The target is a PLAT domain-containing protein from Humisphaera borealis.

Target sequence: MSSPIVPTPQDARLLLQDTVTKTATFNSTALDLGAGYAPGGPGRRMTALVAVVSRDTDDGNEAYTFTLQESSDNATFAACGVGTVAVSTGVTVVRGVSTKRYIRLVLTTSGTTPSITYKAWLNPLP

The site lies across several of its beta strands and the loops beside them, and the binder is a helical miniprotein of 64 residues.

Starting binder sequence: SYYYLFYRLRRLAQRNPQAQMLLEMLQEILELFAKQGGGDEEVIERIMEEFEEVLEEIEEMERS

On the target, L49, A51, V53, V91, V93 and W121 form a largely nonpolar surface. Around it lie the polar loop residues S88 and T89, the positively charged R45, R95 and K119, and the end of the chain, N123 to P126. The binder meets this site with its second and third helices.

All structures and outcomes here come from computation, and none is a laboratory measurement. Each mutant is made from the current lead, the best design so far, and is compared with it. Its replacements are carried forward only if it takes over that role.

What verdict would you give F to L at binder position 33 for binding the target?

Result: Very unfavourable; predicted binding falls sharply. F33, in the second helix, rests its ring against target V52, V53 and G90. With leucine there, the binder cannot be placed reliably on the target, so there are no new contacts to compare. A broad, flat ring may suit the surface left open by a glycine.

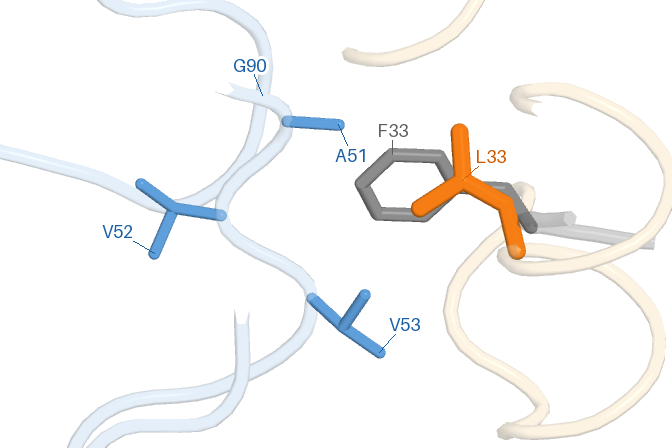
F to L at position 33 near target A51, V52, V53 and G90, with the old side chain gray, the new one orange and target residues blue. The close-ups each come from a single predicted structure, whose polar contacts are dashed; only those that persist from model to model count as bonds in the text.

Would Q to P at position 20, with R to M at position 46, make the binder better?

Result: Probably not; it looks worse in the prediction. R46, in the third helix, hydrogen bonds to target S88 and T89, whereas methionine only grazes them. Binder Q20 lies against target P9, and the proline that replaces it has no lasting contact. Either the lost bonds or proline's tendency to disturb a helix could be responsible.

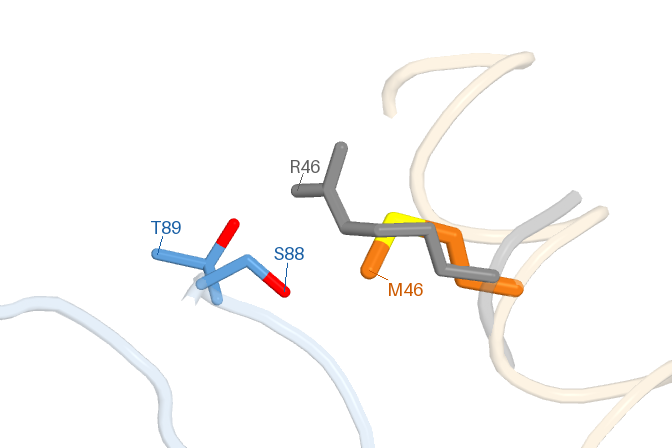
R to M at position 46, beside target S88 and T89.

What do Q to S at position 18 and G to K at position 38 do to binding?

Result: They enhance predicted binding, and this mutant becomes the current lead. Serine, in the second helix, keeps glutamine's hydrogen bond to the backbone of target P124 while giving up contact with L125. In a binder loop, K38 brushes target V53, where glycine has no steady partner, and binder F33 now also reaches target A51. Neither replacement can be credited alone.

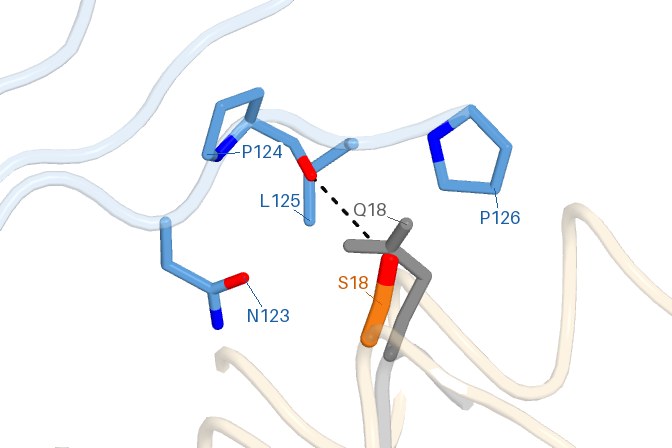
Q to S at position 18, with target N123, P124, L125 and P126.

Should I expect F to L at position 33 to boost binding in this new lead?

Result: No, expect a steep decline in computed binding. Phenylalanine spans target A51, V52, V53 and G90, but leucine reaches only V53. The third helix also loosens, as binder R46 loses contacts with target S88 and T89, and binder E50 leaves target V91. Being nonpolar is apparently not enough at position 33.

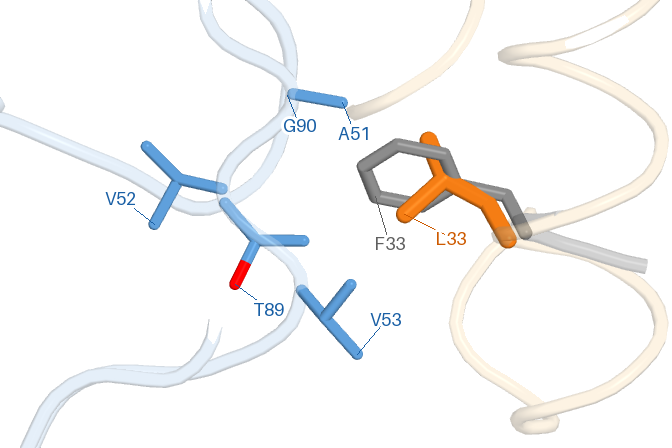
F to L at position 33, with target A51, V52, V53, T89 and G90.

Would the mutant with K to L at position 38 and E to M at position 57 outcompete the current lead?

Result: No, it is predicted to lose by a wide margin. In the lead, E57 of the third helix forms a salt bridge with target R95, and binder K38 skims target V53. The mutant has no trustworthy bound arrangement. Losing the charge pair is a plausible cause, though the loop replacement may contribute.

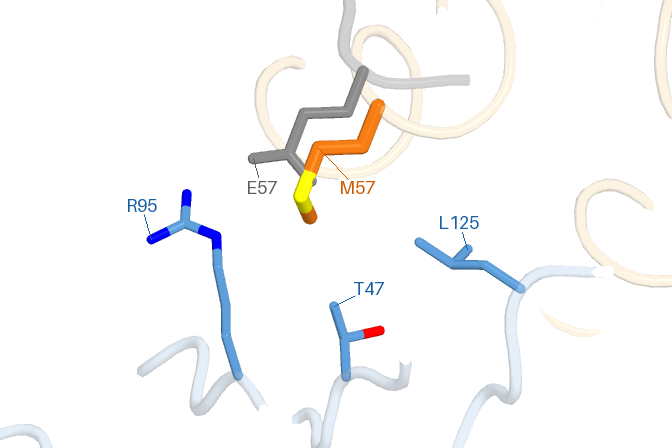
E to M at position 57, near target T47, R95 and L125.

What is the verdict on S to M at position 18 together with M to E at position 61?

Result: Unfavourable; modelled binding goes down. M18 lies against target P124 and L125 but lacks serine's hydrogen bond to the P124 backbone. Late in the third helix, E61 forms a salt bridge with target R45 and keeps methionine's contact with P126, though not with L125. Binder M25 also slips off target L49. The new charge pair seems unable to offset these losses.

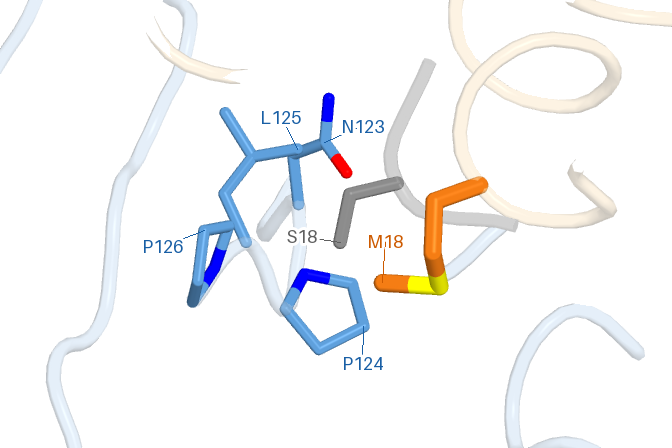
S to M at position 18, beside target N123 to P126.

Would S to E at position 18 and Q to I at position 36 improve the binder?

Result: Probably not; the prediction looks far worse. E18 touches target L125 and P126 but gives up the bond to P124. I36 meets target V53, as glutamine does. Despite some new contacts with target T89 and V53, binder I29 leaves target A51, and binder L32 leaves target V53 and K119. This suggests the second helix sits less well on the strands.

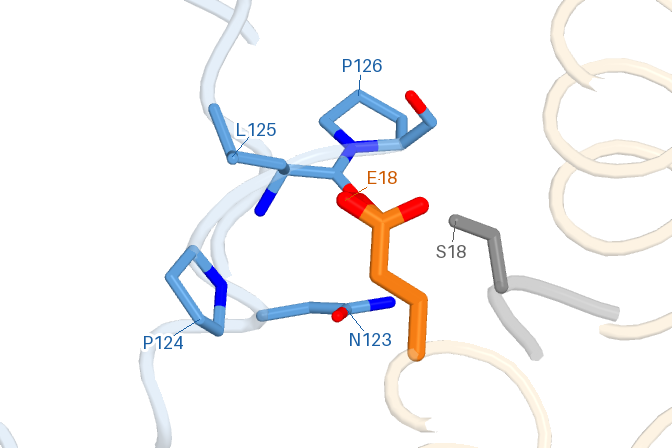
S to E at position 18, beside target N123 to P126.

How do I to Y at position 29 and V to I at position 54 affect binding?

Result: They severely impair predicted binding. Binder I29 nestles among target A51, V91 and W121, and binder V54 meets target V93. No dependable placement emerges for the mutant. Tyrosine may be too bulky for the middle of the interface, but its effect cannot be separated from that of I54.

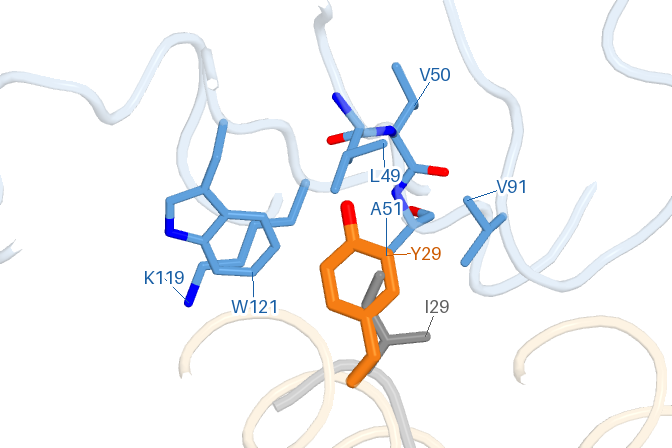
I to Y at position 29, among target L49, A51, V91 and W121.

Is a boost likely from M to F at position 25 and L to W at position 32?

Result: No, a decline is predicted. Both second-helix positions keep their old partners and add more: F25 reaches target P9, while W32 reaches target Y118 and hydrogen bonds to T19. However, binder R46 loses a hydrogen bond to target T89, and binder E50 parts from target V91. The larger rings may win local contact at the expense of the neighbouring helix.

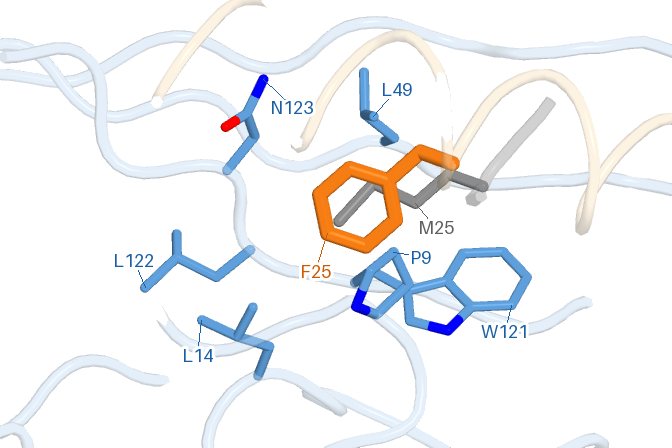
M to F at position 25, with target P9, L49, W121 and N123.

Would the mutant with M to R at position 21 beat the current lead to the target?

Result: Yes, the prediction says it plausibly would, and it becomes the current lead. Methionine at this second-helix position leans on target L14. Arginine instead hydrogen bonds to target N123 and the backbone of P124, and binder L22 settles against target L49. This single replacement owns the gain, probably because a long hydrogen bond donor suits the exposed oxygens near the end of the target chain.

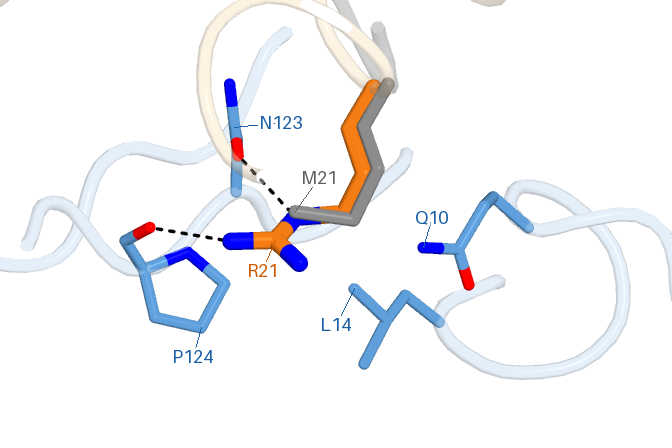
M to R at position 21, with target Q10, L14, N123 and P124.

How would you judge Y to H at position 2 for binding the target?

Result: Neutral; computed binding is about flat, so tyrosine stays. Position 2 is in the first helix, and neither side chain holds a contact with the target. Binder M25 picks up target R13, to no evident benefit.

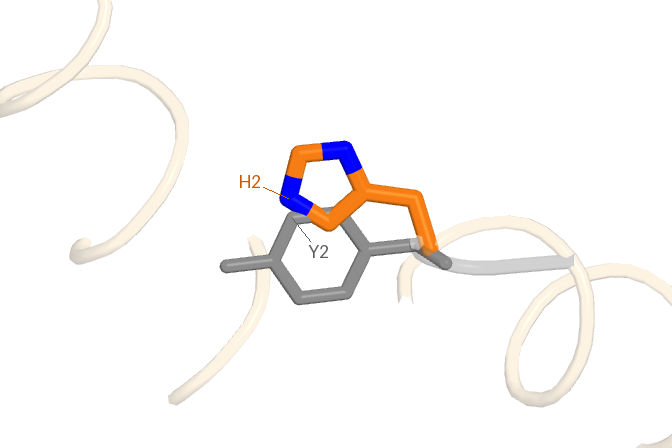
Y to H at position 2, with no target residue near enough to draw.

Would I to L at position 29 and I to Y at position 58 make a better binder?

Result: Probably not; it is predicted to be much worse. L29 keeps isoleucine's partners, target A51, V91 and W121, and Y58 extends from target L125 to P126. Nearby, though, binder R21 loses its hydrogen bonds to target N123 and P124, and binder S18 loses its backbone bond to N123. The bulkier tyrosine may disturb this end of the target, although leucine's different shape could also matter.

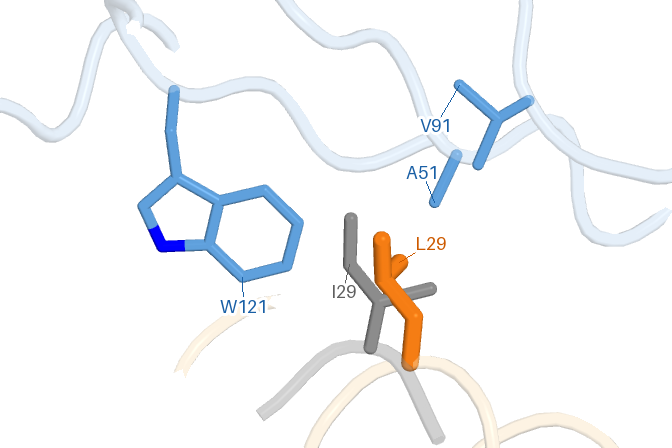
I to L at position 29, among target A51, V91 and W121.

What happens to binding with N to K at position 16 and S to F at position 18?

Result: Modelled binding is badly impaired. In a binder loop, K16 loses asparagine's faint contact with target P126. F18 rests against target P124 without serine's hydrogen bonds. Binder R21 also loses its bonds to target N123 and P124, and binder L22 moves from target L49 to P124. Nonpolar contact around that proline seems a poor substitute for the polar network.

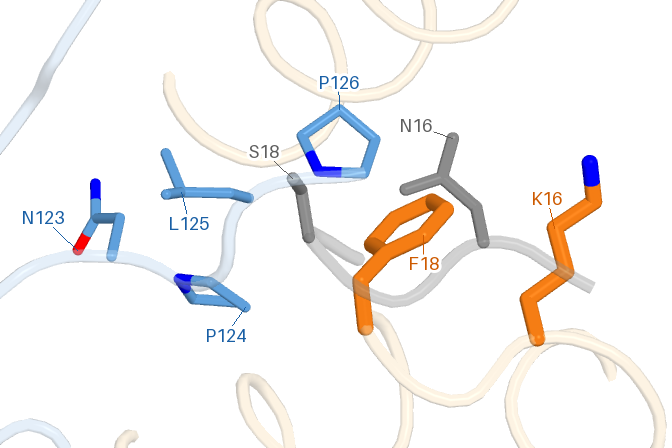
S to F at position 18 and N to K at position 16, near target N123 to P126.

Should I expect stronger binding from S to A at position 18 and L to D at position 22?

Result: No, expect a large computed drop. Alanine lacks serine's hydroxyl and merely grazes target L125. D22 hydrogen bonds to target N123 but abandons leucine's contact with L49. Binder R21 loses its bond to target P124, and binder M61 leaves target R45. The missing hydroxyl and a charge beside a nonpolar patch are both plausible costs.

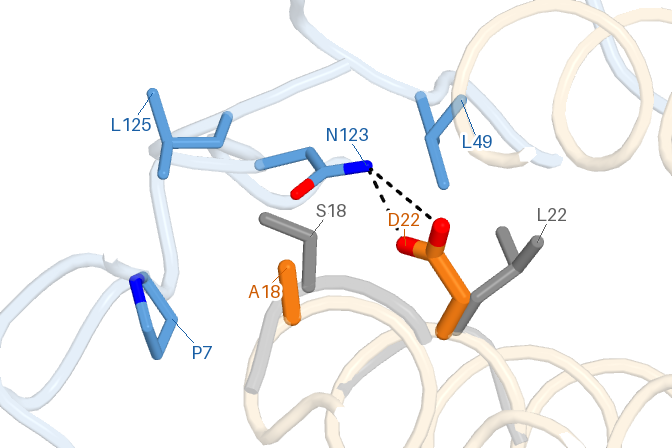
S to A at position 18 and L to D at position 22, with the old binder laid onto the new pose, near target P7, L49, N123 and L125.

Would M to I at position 25 with I to T at position 29 outcompete the current lead?

Result: Yes, plausibly; predicted binding improves, and both replacements enter the current lead. I25 keeps methionine's contacts with target L49 and W121 but not N123. T29 only lightly touches target A51, V91 and W121, against which isoleucine sits firmly. The contacts do not explain the gain. Compact, branched side chains might let the helix sit more comfortably, but neither replacement is tested alone.

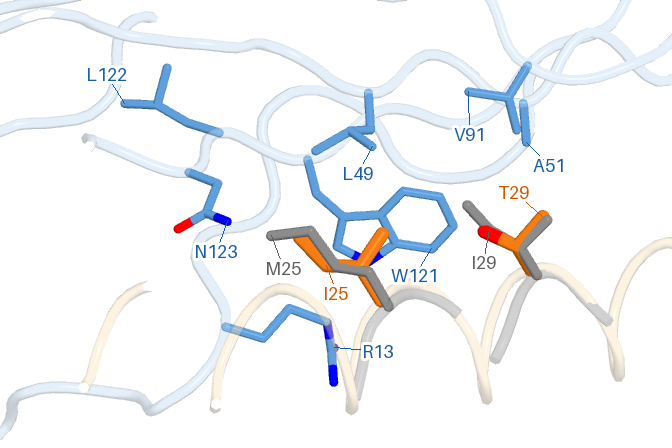
M to I at position 25 and I to T at position 29, with target L49, A51, V91, W121 and N123.

What verdict fits L to V at position 32 combined with E to W at position 53?

Result: Unfavourable; predicted binding weakens. Binder L32 lies against target V53 and K119, which the shorter valine hardly reaches. In the third helix, W53 leans on target R95, which glutamate only skims. Neither this nor new contacts by binder T29, K38 and V54 rescues the mutant, so leucine's reach may matter.

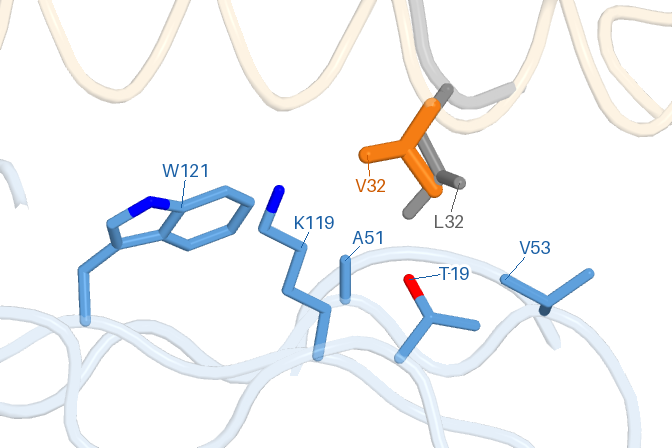
L to V at position 32, with target T19, A51, V53, K119 and W121.

Would F to S at position 33 make the binder better?

Result: Probably not; it looks worse as modelled. The ring covers target A51, V52, V53, T89 and G90, while serine holds none of them, and binder L32 also loses target V53. This again points to a need for a broad side chain. The drop is milder than with leucine in earlier leads, a difference the contacts do not explain.

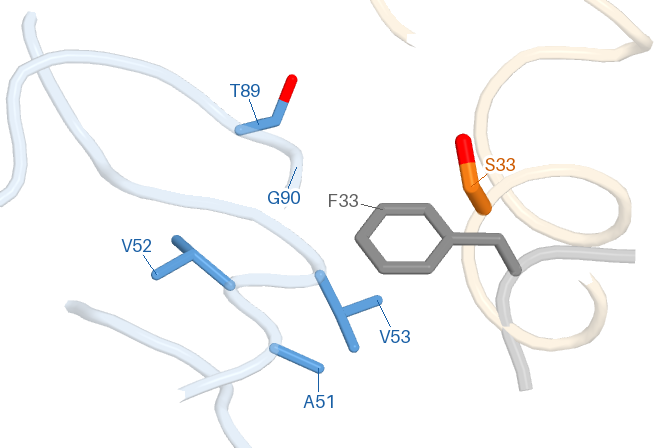
F to S at position 33, with target A51, V52, V53, T89 and G90.

What do E to A at position 53 and E to Q at position 57 do to binding?

Result: They leave predicted binding essentially unchanged and are not kept. Alanine gives up only a faint contact with target R95. Q57 trades the salt bridge to R95 for a hydrogen bond and also meets target L125. A neutral polar partner therefore seems to be enough for this arginine.

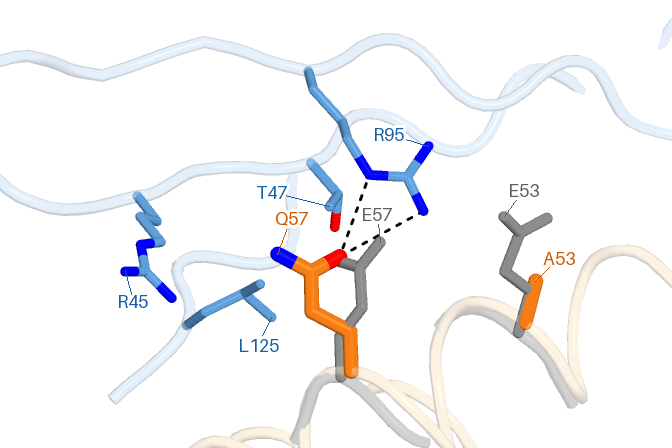
E to Q at position 57 and E to A at position 53, near target R45, T47, R95 and L125.

Should I expect M to E at position 61, on its own, to boost binding?

Result: No, expect little change in computed binding, so methionine stays. It touches target R45, L125 and P126, whereas glutamate forms a salt bridge with R45, and binder V54 gains target T47. The exchange looks even. This hints that M18 causes the decline when paired with E61 earlier, although the lead differs.

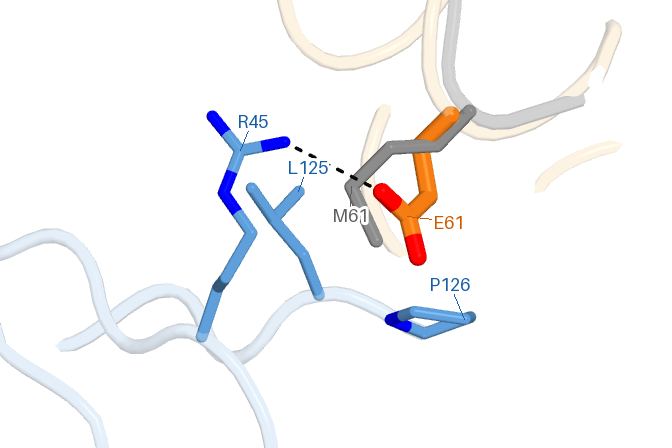
M to E at position 61, beside target R45, L125 and P126.

The best design overall carries Q to S at position 18, M to R at position 21, M to I at position 25, I to T at position 29 and G to K at position 38. It is predicted to bind far better than the starting design, with a confidently modelled interface.

Final binder sequence: SYYYLFYRLRRLAQRNPSAQRLLEILQETLELFAKQGKGDEEVIERIMEEFEEVLEEIEEMERS

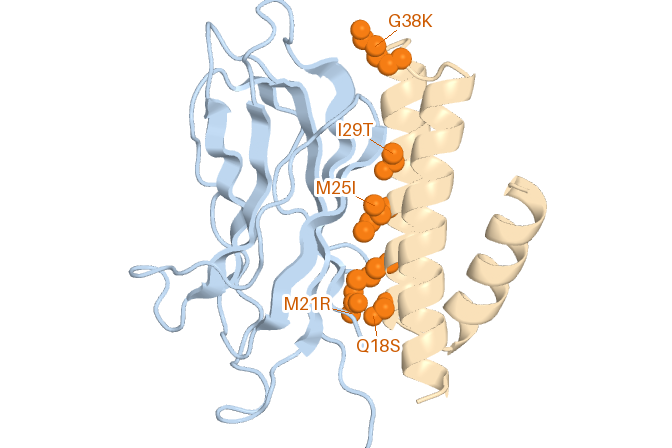
The whole final complex, with the target pale blue, the binder pale orange and side chains that differ from the start as orange spheres.

What, then, does this target want from a binder? On the strands, the predictions favour nonpolar side chains of well-matched size. Binder F33 is the clearest case, since both leucine and serine fare worse over the patch around target V53 and G90. Leucines at binder positions 22 and 32 and the compact pair I25 and T29 suit the surface formed by target L49, V53 and W121. Binder I47 and F51 cover target V91, though their importance is untested.

At the edges, the predictions favour hydrogen bonds: a small hydroxyl side chain at binder position 18 and arginine at 21 for target N123 and P124, probably arginine at 46 for target S88 and T89, and glutamate or glutamine at 57 for target R95. Binder positions 2 and 61 tolerate the replacements tried alone.

The predictions argue against shrinking binder F33 or trading those hydrogen bonds for nonpolar contact. On the weaker evidence of paired replacements, they also disfavour large aromatics at binder positions 18, 25, 29, 32 and 58, proline at 20 and aspartate at 22.